Interviewer: What is the target, and what is the starting design?

Designer: The target is an MmcQ/YjbR family DNA-binding protein from a Candidatus Saccharibacteria bacterium. The binder is a nanobody, and both chains are numbered sequentially from their first residue.

Target sequence: MTQETIETWLASWPNTWLDFPYGKDIAVYKFGDKDTEDGKLFALVERGSVPVRLSLRSDPQLAVLLREKYETILPAKNLNKKYWNTIICSGQLDEEALKDLIRHAYQEVQK

Starting nanobody: QVQLVETGGGLVQPGGSLKLSCAASGSISNSLLIGWYRQAPGKQRELVATMENGGKTYSEDSVKGRFTISRDNAKNTVYLQMNSLKPEDTAVYYCNAALSPYTDDQYWGQGTQVTVSS

Modelled complex:
């Protein structure tokens, strides 16, 4: 799974934009009004990593279930682990599963 | 390097309120996560409330509705408003800032004691 494919899916949602508050190696996808400072985070991509690492917002019950089911899904470092997972995109999750988790993250940031 | 200093702790009766402050020596406005933790005697440090970059906040169930995290970026200060205090809230309260993802750049204050007792 390539970084470009992941970020294409992340960028496809309404009222989202890409930002780099933590340097060019960490892409941050935000939801909200770009003209304000209150954009809400729903995804982070570590662009230099192999495999690509993707941090996604999640419903807290689903977050626990995903970590139990997939060894490549870990609690997100330096984020609230109740609501965030990091996915090592090594191929354990296929494209459809990953796309579904990205959609879920976008839905969760709406709440 | 950022230093964090908590103030505002003290002795308060059950049902009372306190507002904790965490002053930062440098900018924390872009921090990935800012939070308040607490540690009661003989217990492990536990998360109380967090605020993400962008302002989204979360509180643990045990304090939901009673504690509110907030921030004043102009003052580089994070607050914890604590209402309806209970003896179970007695602990040392620490603020923490995780400046970015995937790094060891986390900063902790030295803590402020909160004691809820009649």
């Amino acid at each position: 799974m390539t970084q470009e494919t992941i970020e294409t899916w992340l960028a496809s949602w309404p009222n989202t934009w890409l930002d780099f508050p933590y340097g060019k190696d960490i892409a941050v996808y935000k939801f909200g009004d770009k003209d304000t400072e209150d954009g809400k985070l729903f995804a982070l991509v570590e662009r230099g990593s192999v495999p690509v690492r993707l941090s996604l917002r999640s419903d807290p019950q689903l977050a626990v279930l995903l970590r139990e089911k997939y060894e490549t899904i870990l609690p997100a470092k330096n984020l609230n682990k109740k609501y965030w997972n990091t996915i090592i995109c090594s191929g354990q999750l296929d494209e459809e599963a990953l796309k579904d988790l990205i959609r879920h993250a976008y839905q969760e940031v709406q709440k | 390097q950022v230093q964090l200093v908590e103030t505002g702790g003290g002795l308060v009766q059950p049902g009372g309120s306190l507002k904790l402050s965490c002053a930062a020596s440098g900018s924390i406005s872009n921090s990935l996560l800012i939070g308040w933790y607490r540690q009661a005697p003989g217990k492990q440090r536990e998360l109380v409330a967090t605020m993400e970059n962008g302002g989204k906040t979360y509180s643990e169930d045990s304090v939901k509705g009673r504690f509110t995290i907030s921030r004043d970026n102009a003052k580089n200060t994070v607050y914890l408003q604590m209402n309806s205090l209970k003896p179970e809230d007695t602990a040392v309260y620490y603020c923490n800032a995780a400046l970015s993802p995937y790094t060891d750049d986390q900063y902790w204050g030295q803590g402020t004691q909160v004691t809820v007792s009649s």

Interviewer: How does it sit, and how do we know?

Designer: We know only by computation: the complexes are modelled, and the effects on binding are predicted by scoring those models, with nothing measured. In the starting model, all three CDR loops reach the target. Binder Leu32 and Leu33 pack on the target's Asn78 and Leu79, while binder Pro101 sits against target Tyr22, Ile26 and Leu44. Around this lies a polar rim: binder Glu52 forms a salt bridge with target Arg57, Asp61 with Lys82, and Asp104 with Lys77.

Interviewer: Take Ser29Arg/Tyr102Arg first. Is this mutant predicted to be an improvement over the working design for binding the target?

Designer: Ser29 has no steady target contact, while Tyr102 packs on target Ile26 and Glu46 and hydrogen-bonds to Ser55. The prediction is yes, an improvement, and both edits carry forward. Arg29 now forms a salt bridge with target Glu37, a plausible gain from opposite charges. Arg102 makes a backbone hydrogen bond to Asn78. The edits came together, so neither can claim the credit.

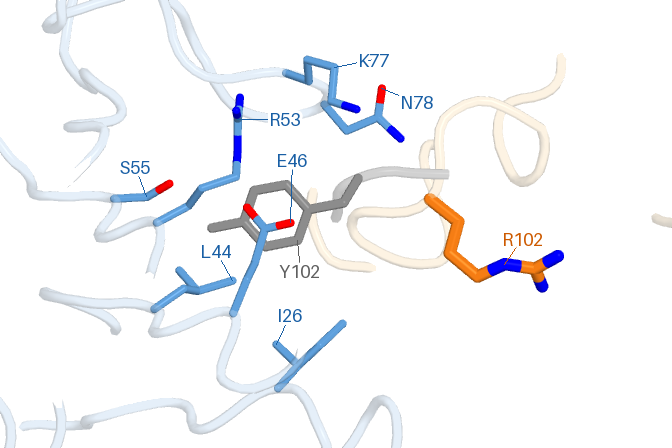
Edit Tyr102Arg, with the old side chain in gray, the new one in orange, and target residues including Ile26, Glu46, Ser55 and Asn78 in blue. Throughout, dashed lines are the polar contacts of just the one model drawn; the text goes by what most predictions agree on, which may be fewer bonds.

Interviewer: Next is Ile34Val/Lys56Tyr/Arg102Trp. How is it predicted to fare against the target compared with the working design?

Designer: Ile34 has no steady target contact, Lys56 packs on target Lys40 and Arg57, and Arg102 has its backbone bond to Asn78. The mutant is predicted to fare far worse, so the working design stays. Val34 still touches nothing steadily, and Tyr56 packs on the same two residues. Trp102 has only slight contact with Asn78 and loses the hydrogen bond. That loss may contribute, but it hardly accounts for so large a drop.

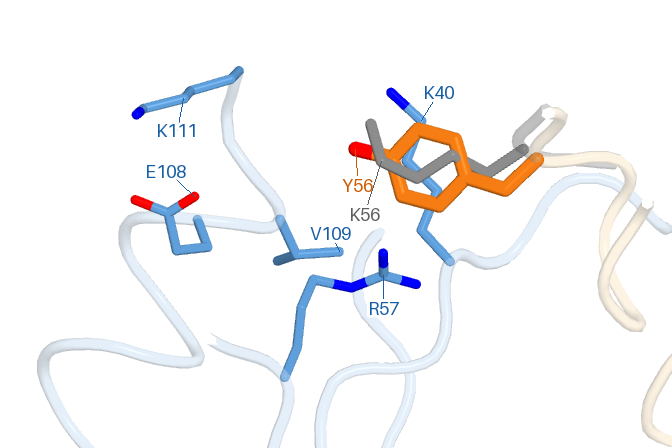
Edit Lys56Tyr near target residues Lys40, Arg57 and Lys111.

Interviewer: Now Gly54Asp/Tyr58Ile/Ser100Asn. Is this mutant predicted to bind more tightly or more loosely than the working design?

Designer: Gly54 makes a backbone hydrogen bond to target Lys40. Tyr58 hydrogen-bonds to Arg57 and packs on Tyr83, and Ser100 packs on Tyr22 with a backbone bond to Asn78. The prediction is much looser binding, and the edits are dropped. The model gives no dependable placement for the new side chains, so there are no new contacts to interpret and no way to divide the blame.

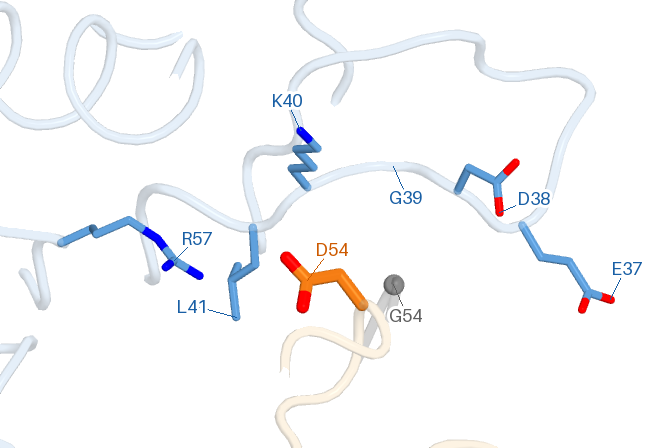
Edit Gly54Asp near target residues Asp38, Gly39, Lys40 and Leu41.

Interviewer: True or false: Lys56Trp/Thr103Ile is predicted to cost the binder some of its binding.

Designer: Lys56 packs on target Lys40 and Arg57, and Thr103 only grazes Lys77 and Asn78. True, some binding is predicted to be lost, and the working design is unchanged. Yet Trp56 packs on Lys40, Arg57 and also Val109, and Ile103 packs on Lys77. Meanwhile, binder Tyr58 swaps its hydrogen bond to Arg57 for one to Lys82 and packs there too. More contact does not bring a better prediction here, and the contacts don't clearly say why.

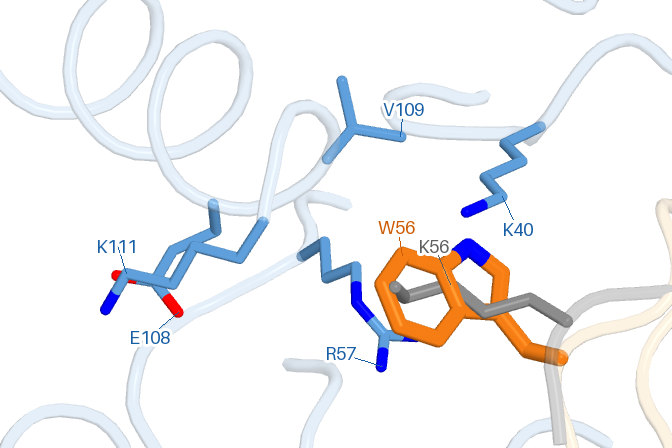
Edit Lys56Trp near target residues Lys40, Arg57 and Val109.

Interviewer: Asn53Leu comes alone. Is it predicted to be a step backward for this binder?

Designer: Asn53 hydrogen-bonds to target Tyr22 and packs on Leu41. No, the prediction is a step forward, and Leu53 joins the working design. It packs on Tyr22, and binder Leu32 now also packs on target Leu44. Probably an apolar side chain suits this largely apolar patch better than a polar one. As a single edit, it owns the predicted gain.

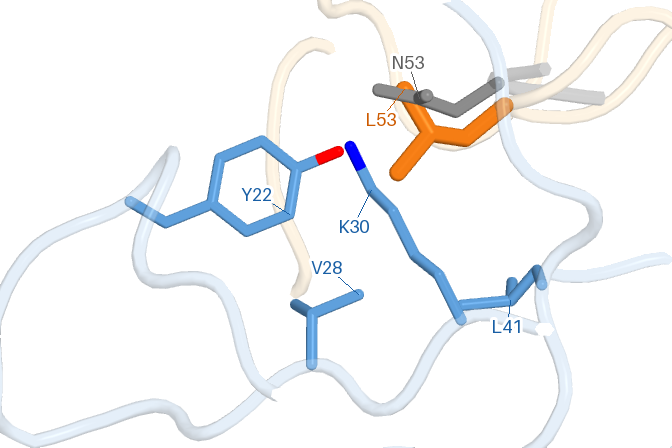
Edit Asn53Leu near target residues Tyr22, Val28, Lys30 and Leu41.

Interviewer: Another single edit, Tyr58Leu. True or false: it is predicted to make the binder weaker?

Designer: Tyr58 now packs on target Tyr83. False; predicted binding barely shifts, and the working design keeps its tyrosine. Leu58 packs on Tyr83 as well, which may be why so little changes. Elsewhere, binder Leu53 packs on target Lys30 and Arg102 forms a salt bridge with Asp25, without a visible benefit.

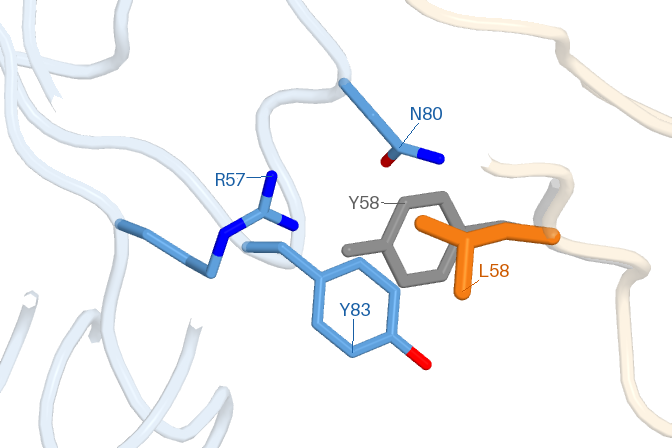
Edit Tyr58Leu near target residues Arg57, Asn80 and Tyr83.

Interviewer: Then Tyr58Phe/Leu99Lys/Ser100Asn. Is this mutant predicted to be an improvement over the working design?

Designer: Tyr58 packs on target Tyr83, Leu99 lightly meets Tyr22, and Ser100 packs on Tyr22 and has its backbone bond to Asn78. No, it is predicted to be a step backward, so nothing carries over. Phe58 packs on Lys82 and Tyr83, Lys99 still meets Tyr22 only lightly, and Asn100 keeps both of serine's contacts. What disappears is nearby: Leu32 no longer packs on Tyr22, and Arg102 loses a side-chain hydrogen bond to Tyr22's backbone. Those losses may matter, but no single edit can be blamed.

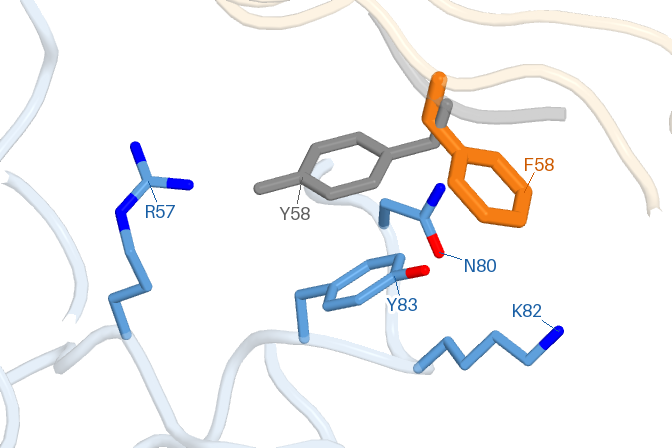
Edit Tyr58Phe near target residues Arg57, Asn80, Lys82 and Tyr83.

Interviewer: How is Lys56Ile/Ser100Gly predicted to fare compared with the working design?

Designer: Lys56 packs on target Arg57; Ser100 packs on Tyr22 and has its backbone bond to Asn78. The mutant is predicted to fare about equally, and the working design stays. Ile56 packs on Lys40 instead, while Gly100 keeps the backbone bond but not the packing. Binder Tyr58 gains packing on Asn80 and a hydrogen bond to Trp84, and Gln106 packs on Asn78. Against that, Thr50 loses its bond to Asn80, and Arg102 its bond to Tyr22's backbone. Gains and losses may simply offset.

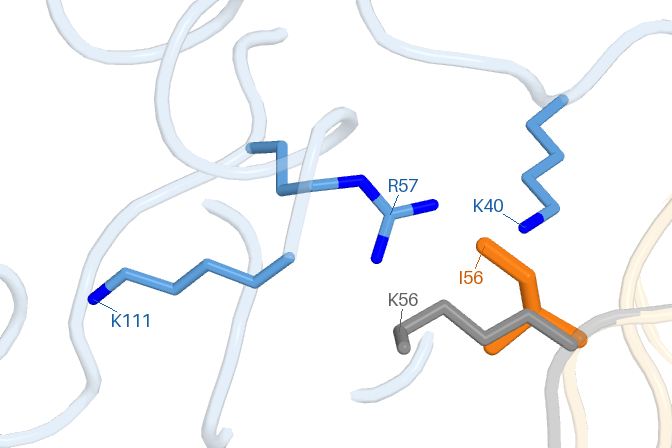
Edit Lys56Ile near target residues Lys40, Arg57 and Lys111.

Interviewer: And Ser31Ala/Ile34Leu/Tyr58Asp: is the predicted binding tighter or looser than the working design's?

Designer: Ser31 only brushes target Tyr22, Ile34 has no steady contact, and Tyr58 packs on Tyr83. Tighter, by prediction, and all three edits carry forward. Ala31 and Leu34 behave like their predecessors. Asp58 forms a salt bridge with Lys82 while hydrogen-bonding to and packing on Tyr83, and binder Lys56 gains a hydrogen bond to Lys111's backbone. A negative charge facing a lysine is a likely help, though the trio was never separated.

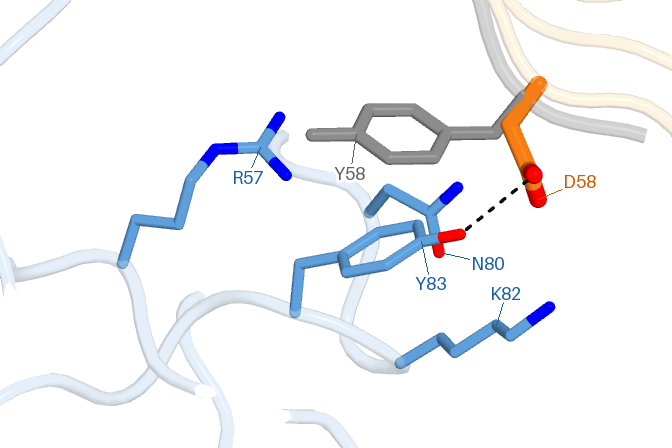
Edit Tyr58Asp near target residues Arg57, Asn80, Lys82 and Tyr83.

Interviewer: True or false: Leu32Arg/Thr50Ser/Asp58Asn is predicted to cost the binder some of its binding.

Designer: Leu32 packs on target Leu44, Asn78 and Leu79. Thr50 hydrogen-bonds to Asn80, and Asp58 has its salt bridge to Lys82 and its contacts with Tyr83. True, and the predicted loss is large, so the working design stands. The model has no reliable placement for the new residues. Arginine's charge probably sits poorly against Leu44 and Leu79, but the other two edits may share the blame.

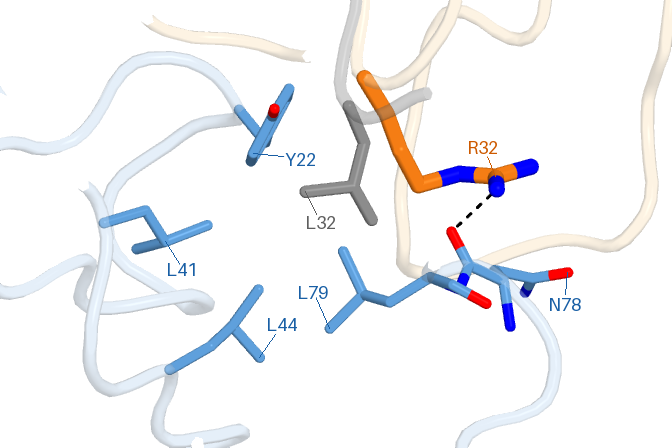
Edit Leu32Arg near target residues Leu44, Asn78 and Leu79.

Interviewer: Is Asn30Trp, on its own, predicted to be a step backward?

Designer: Asn30 packs on target Pro21 and makes a backbone hydrogen bond to Tyr22. Yes, predicted binding worsens greatly, and the edit is dropped. Oddly, Trp30 keeps both contacts, and binder Arg29 even packs on Glu37. The predicted loss belongs to this edit, but the contacts don't explain it.

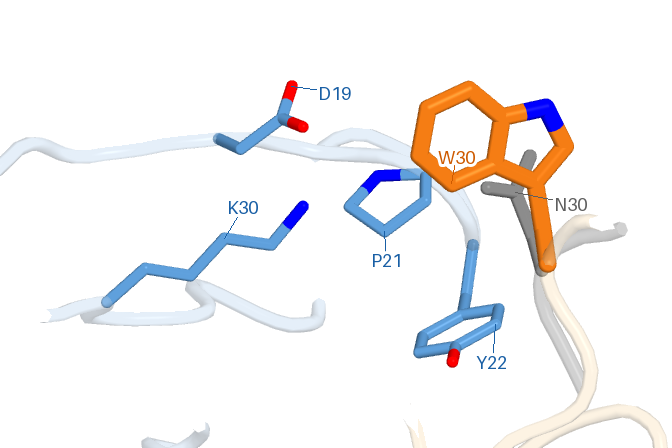
Edit Asn30Trp near target residues Pro21 and Tyr22.

Interviewer: True or false: Pro101Met is predicted to make the binder weaker.

Designer: Pro101 packs on target Tyr22, Ile26 and Leu44. True, it is predicted to become weaker, and proline remains. Met101 packs on Ile26, Leu44 and Glu46 but gives up Tyr22. Binder Leu33 gains Asn80, while Leu32 lets go of Leu44. Losing apolar and aromatic contact is a reasonable explanation.

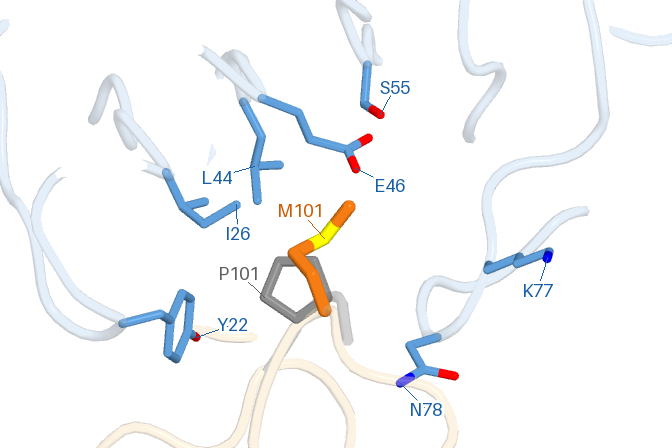
Edit Pro101Met near target residues Tyr22, Ile26, Leu44 and Glu46.

Interviewer: Is Gly54Asn predicted to be an improvement over the working design?

Designer: Gly54 lightly touches target Asp38, Gly39 and Lys40. No, the prediction is a step backward, and glycine stays. Asn54 itself gains contact, packing on Lys40 and Leu41 and hydrogen-bonding to Leu41's backbone. Around it, binder Leu33 packs on Asn80, and Lys56 moves from Arg57 to Tyr83. Thr50 loses its hydrogen bond to Asn80, which may outweigh the local gains.

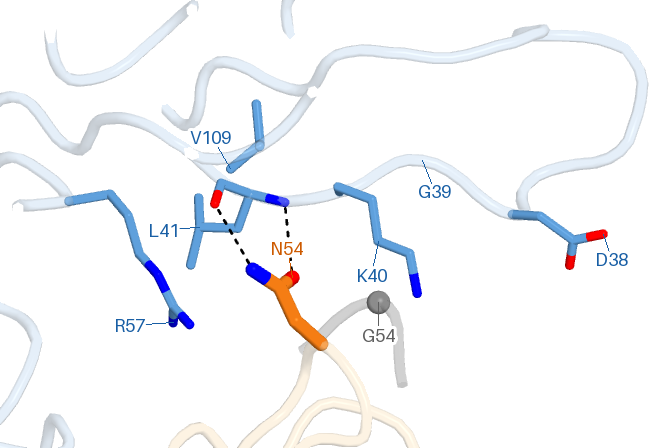
Edit Gly54Asn near target residues Asp38, Gly39, Lys40 and Leu41.

Interviewer: How is Leu32Met/Leu99Ile/Pro101Ala predicted to fare against the working design?

Designer: Leu32 packs on target Leu44, Asn78 and Leu79, Leu99 skims Tyr22, and Pro101 packs on Tyr22, Ile26 and Leu44. It is predicted to fare far worse, and none of it is kept. Met32 holds its predecessor's contacts and adds Tyr22, Ile99 still skims Tyr22, and binder Leu33 gains Asn80. Ala101 keeps Ile26 and Leu44 but loses Tyr22. The smaller side chain may cover this apolar patch less well, though the edits aren't separated.

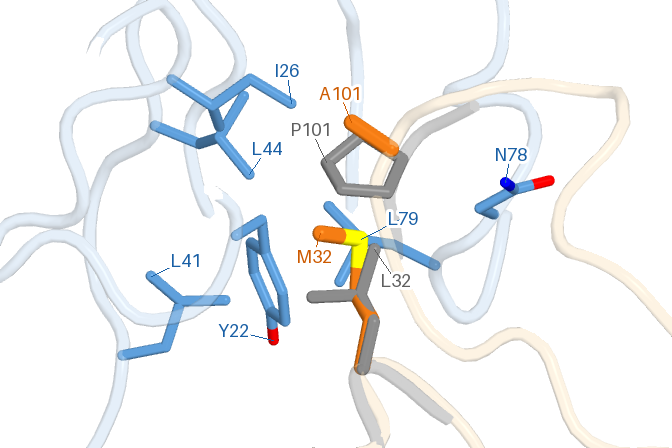
Edits Leu32Met and Pro101Ala near target residues Tyr22, Ile26, Leu44 and Leu79.

Interviewer: Is Asn30Arg/Leu53Asp/Arg102Lys predicted to bind more tightly or more loosely?

Designer: Asn30 packs on target Pro21 and has its backbone bond to Tyr22. Leu53 lies lightly among Tyr22, Val28, Lys30, Gly39 and Leu41. Arg102 bonds to Tyr22's backbone and, through its own backbone, to Asn78. More loosely, by prediction, so the working design holds. Arg30 gains a salt bridge to Asp19 but nears the like-charged Lys30; Asp53 pairs with Lys30, hydrogen-bonds to Tyr22 and packs on Leu41. Lys102 loses the bond to Tyr22's backbone, and Leu32 loses Leu44. New salt bridges evidently don't guarantee a better prediction.

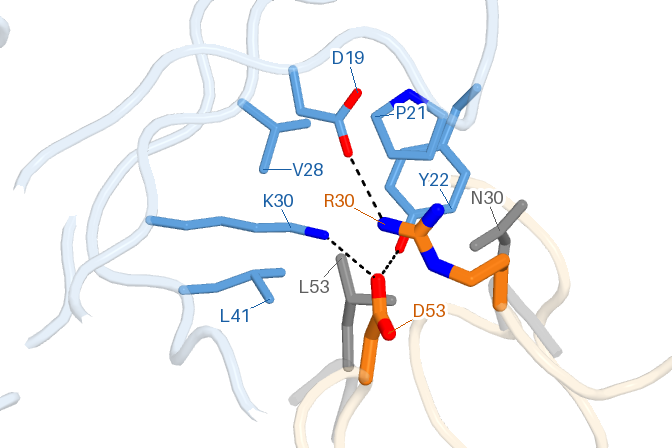
Edits Asn30Arg and Leu53Asp near target residues Asp19, Tyr22, Lys30 and Leu41.

Interviewer: True or false: Lys56His/Asp58Leu/Thr103Ile is predicted to cost the binder some of its binding.

Designer: Lys56 packs on target Arg57 despite the like charge and bonds to Lys111's backbone. Asp58 has its salt bridge to Lys82 and contacts with Tyr83, and Thr103 grazes Lys77 and Asn78. False; binding is predicted to be retained, though not improved, so the working design stays. His56 packs on Lys40, Leu58 on Tyr83 and Ile103 on Lys77, while Leu32 gains a backbone bond to Tyr22. The new packing may compensate for the lost polar contacts.

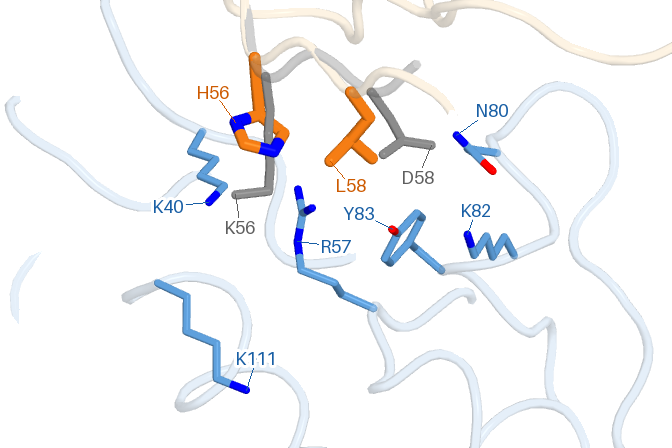
Edits Lys56His and Asp58Leu near target residues Lys40, Arg57, Lys82 and Tyr83.

Interviewer: Is Arg29Lys/Gly54Leu/Gln106Tyr predicted to be a step backward?

Designer: Arg29 lightly touches target Glu37, Gly54 lightly meets Asp38, Gly39 and Lys40, and Gln106 hydrogen-bonds to Asn78. Yes, predicted binding worsens greatly, and the edits are dropped. Lys29 has no steady contact, Leu54 packs on Lys30, Gly39 and Lys40, and Tyr106 barely reaches Asn78. Binder Lys56 also loses its bond to Lys111's backbone. The lost polar contacts may contribute, but the shares are unknown.

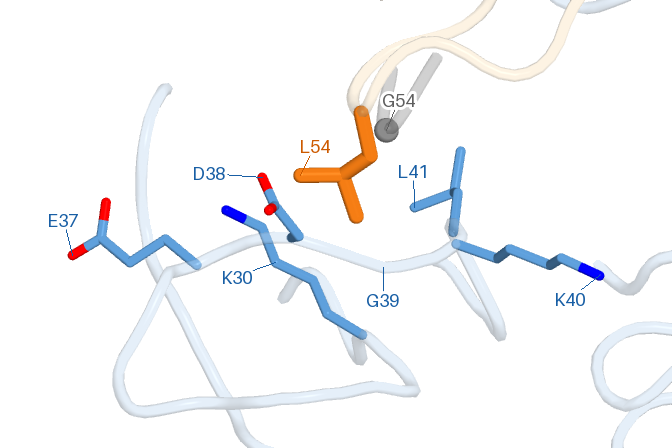
Edit Gly54Leu near target residues Lys30, Gly39 and Lys40.

Interviewer: Where does that leave the working design?

Designer: The overall best is the mutant that brought in Ser31Ala/Ile34Leu/Tyr58Asp, on top of Ser29Arg, Tyr102Arg and Asn53Leu. It is predicted to bind far better than the starting design.

Final nanobody: QVQLVETGGGLVQPGGSLKLSCAASGSIRNALLLGWYRQAPGKQRELVATMELGGKTDSEDSVKGRFTISRDNAKNTVYLQMNSLKPEDTAVYYCNAALSPRTDDQYWGQGTQVTVSS

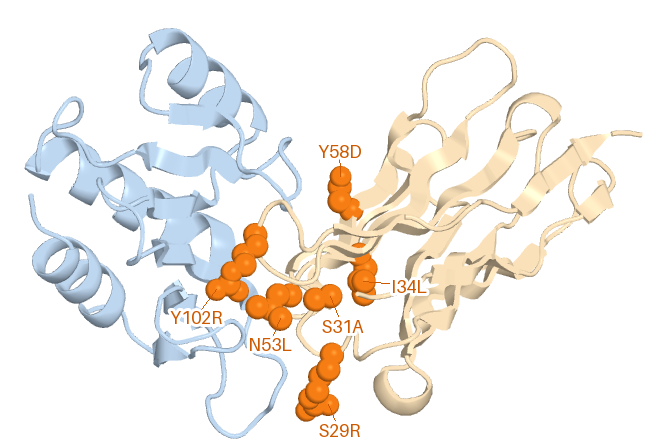
The whole final complex, with the target in pale blue, the binder in pale orange, and the side chains that differ from the start as orange spheres.

Interviewer: So what does this target want from a binder?

Designer: The predictions favor an apolar center. Pro101 belongs against target Tyr22, Ile26 and Leu44: methionine alone weakens the prediction, and alanine appears in a mutant that falls far. Leucine at 53 is predicted to beat asparagine outright. Leu32 suits Leu44 and Leu79, though its replacements were tried only in groups.

Around that center, polar partners look useful. Asp58 can pair with target Lys82, but leucine there sits in a mutant that holds even, so the charge isn't proven essential. Arg29 and Arg102 arrived together, facing Glu37 and the Tyr22–Asn78 stretch; their separate worth is unknown. Glu52, paired with Arg57, was never varied.

Two positions call for restraint. Keep Gly54: asparagine alone is predicted to do worse, and aspartate and leucine appear only in mutants that fall far. Keep Asn30: tryptophan alone is badly predicted, and arginine sits in a losing group. Position 56 seems more tolerant, since isoleucine and histidine appear in mutants that hold even, while tyrosine and tryptophan appear in losing ones.

Above all, avoid judging an edit by its own new contacts. Trp56, Asn54 and Asp53 all gain some, yet their mutants are predicted to bind worse.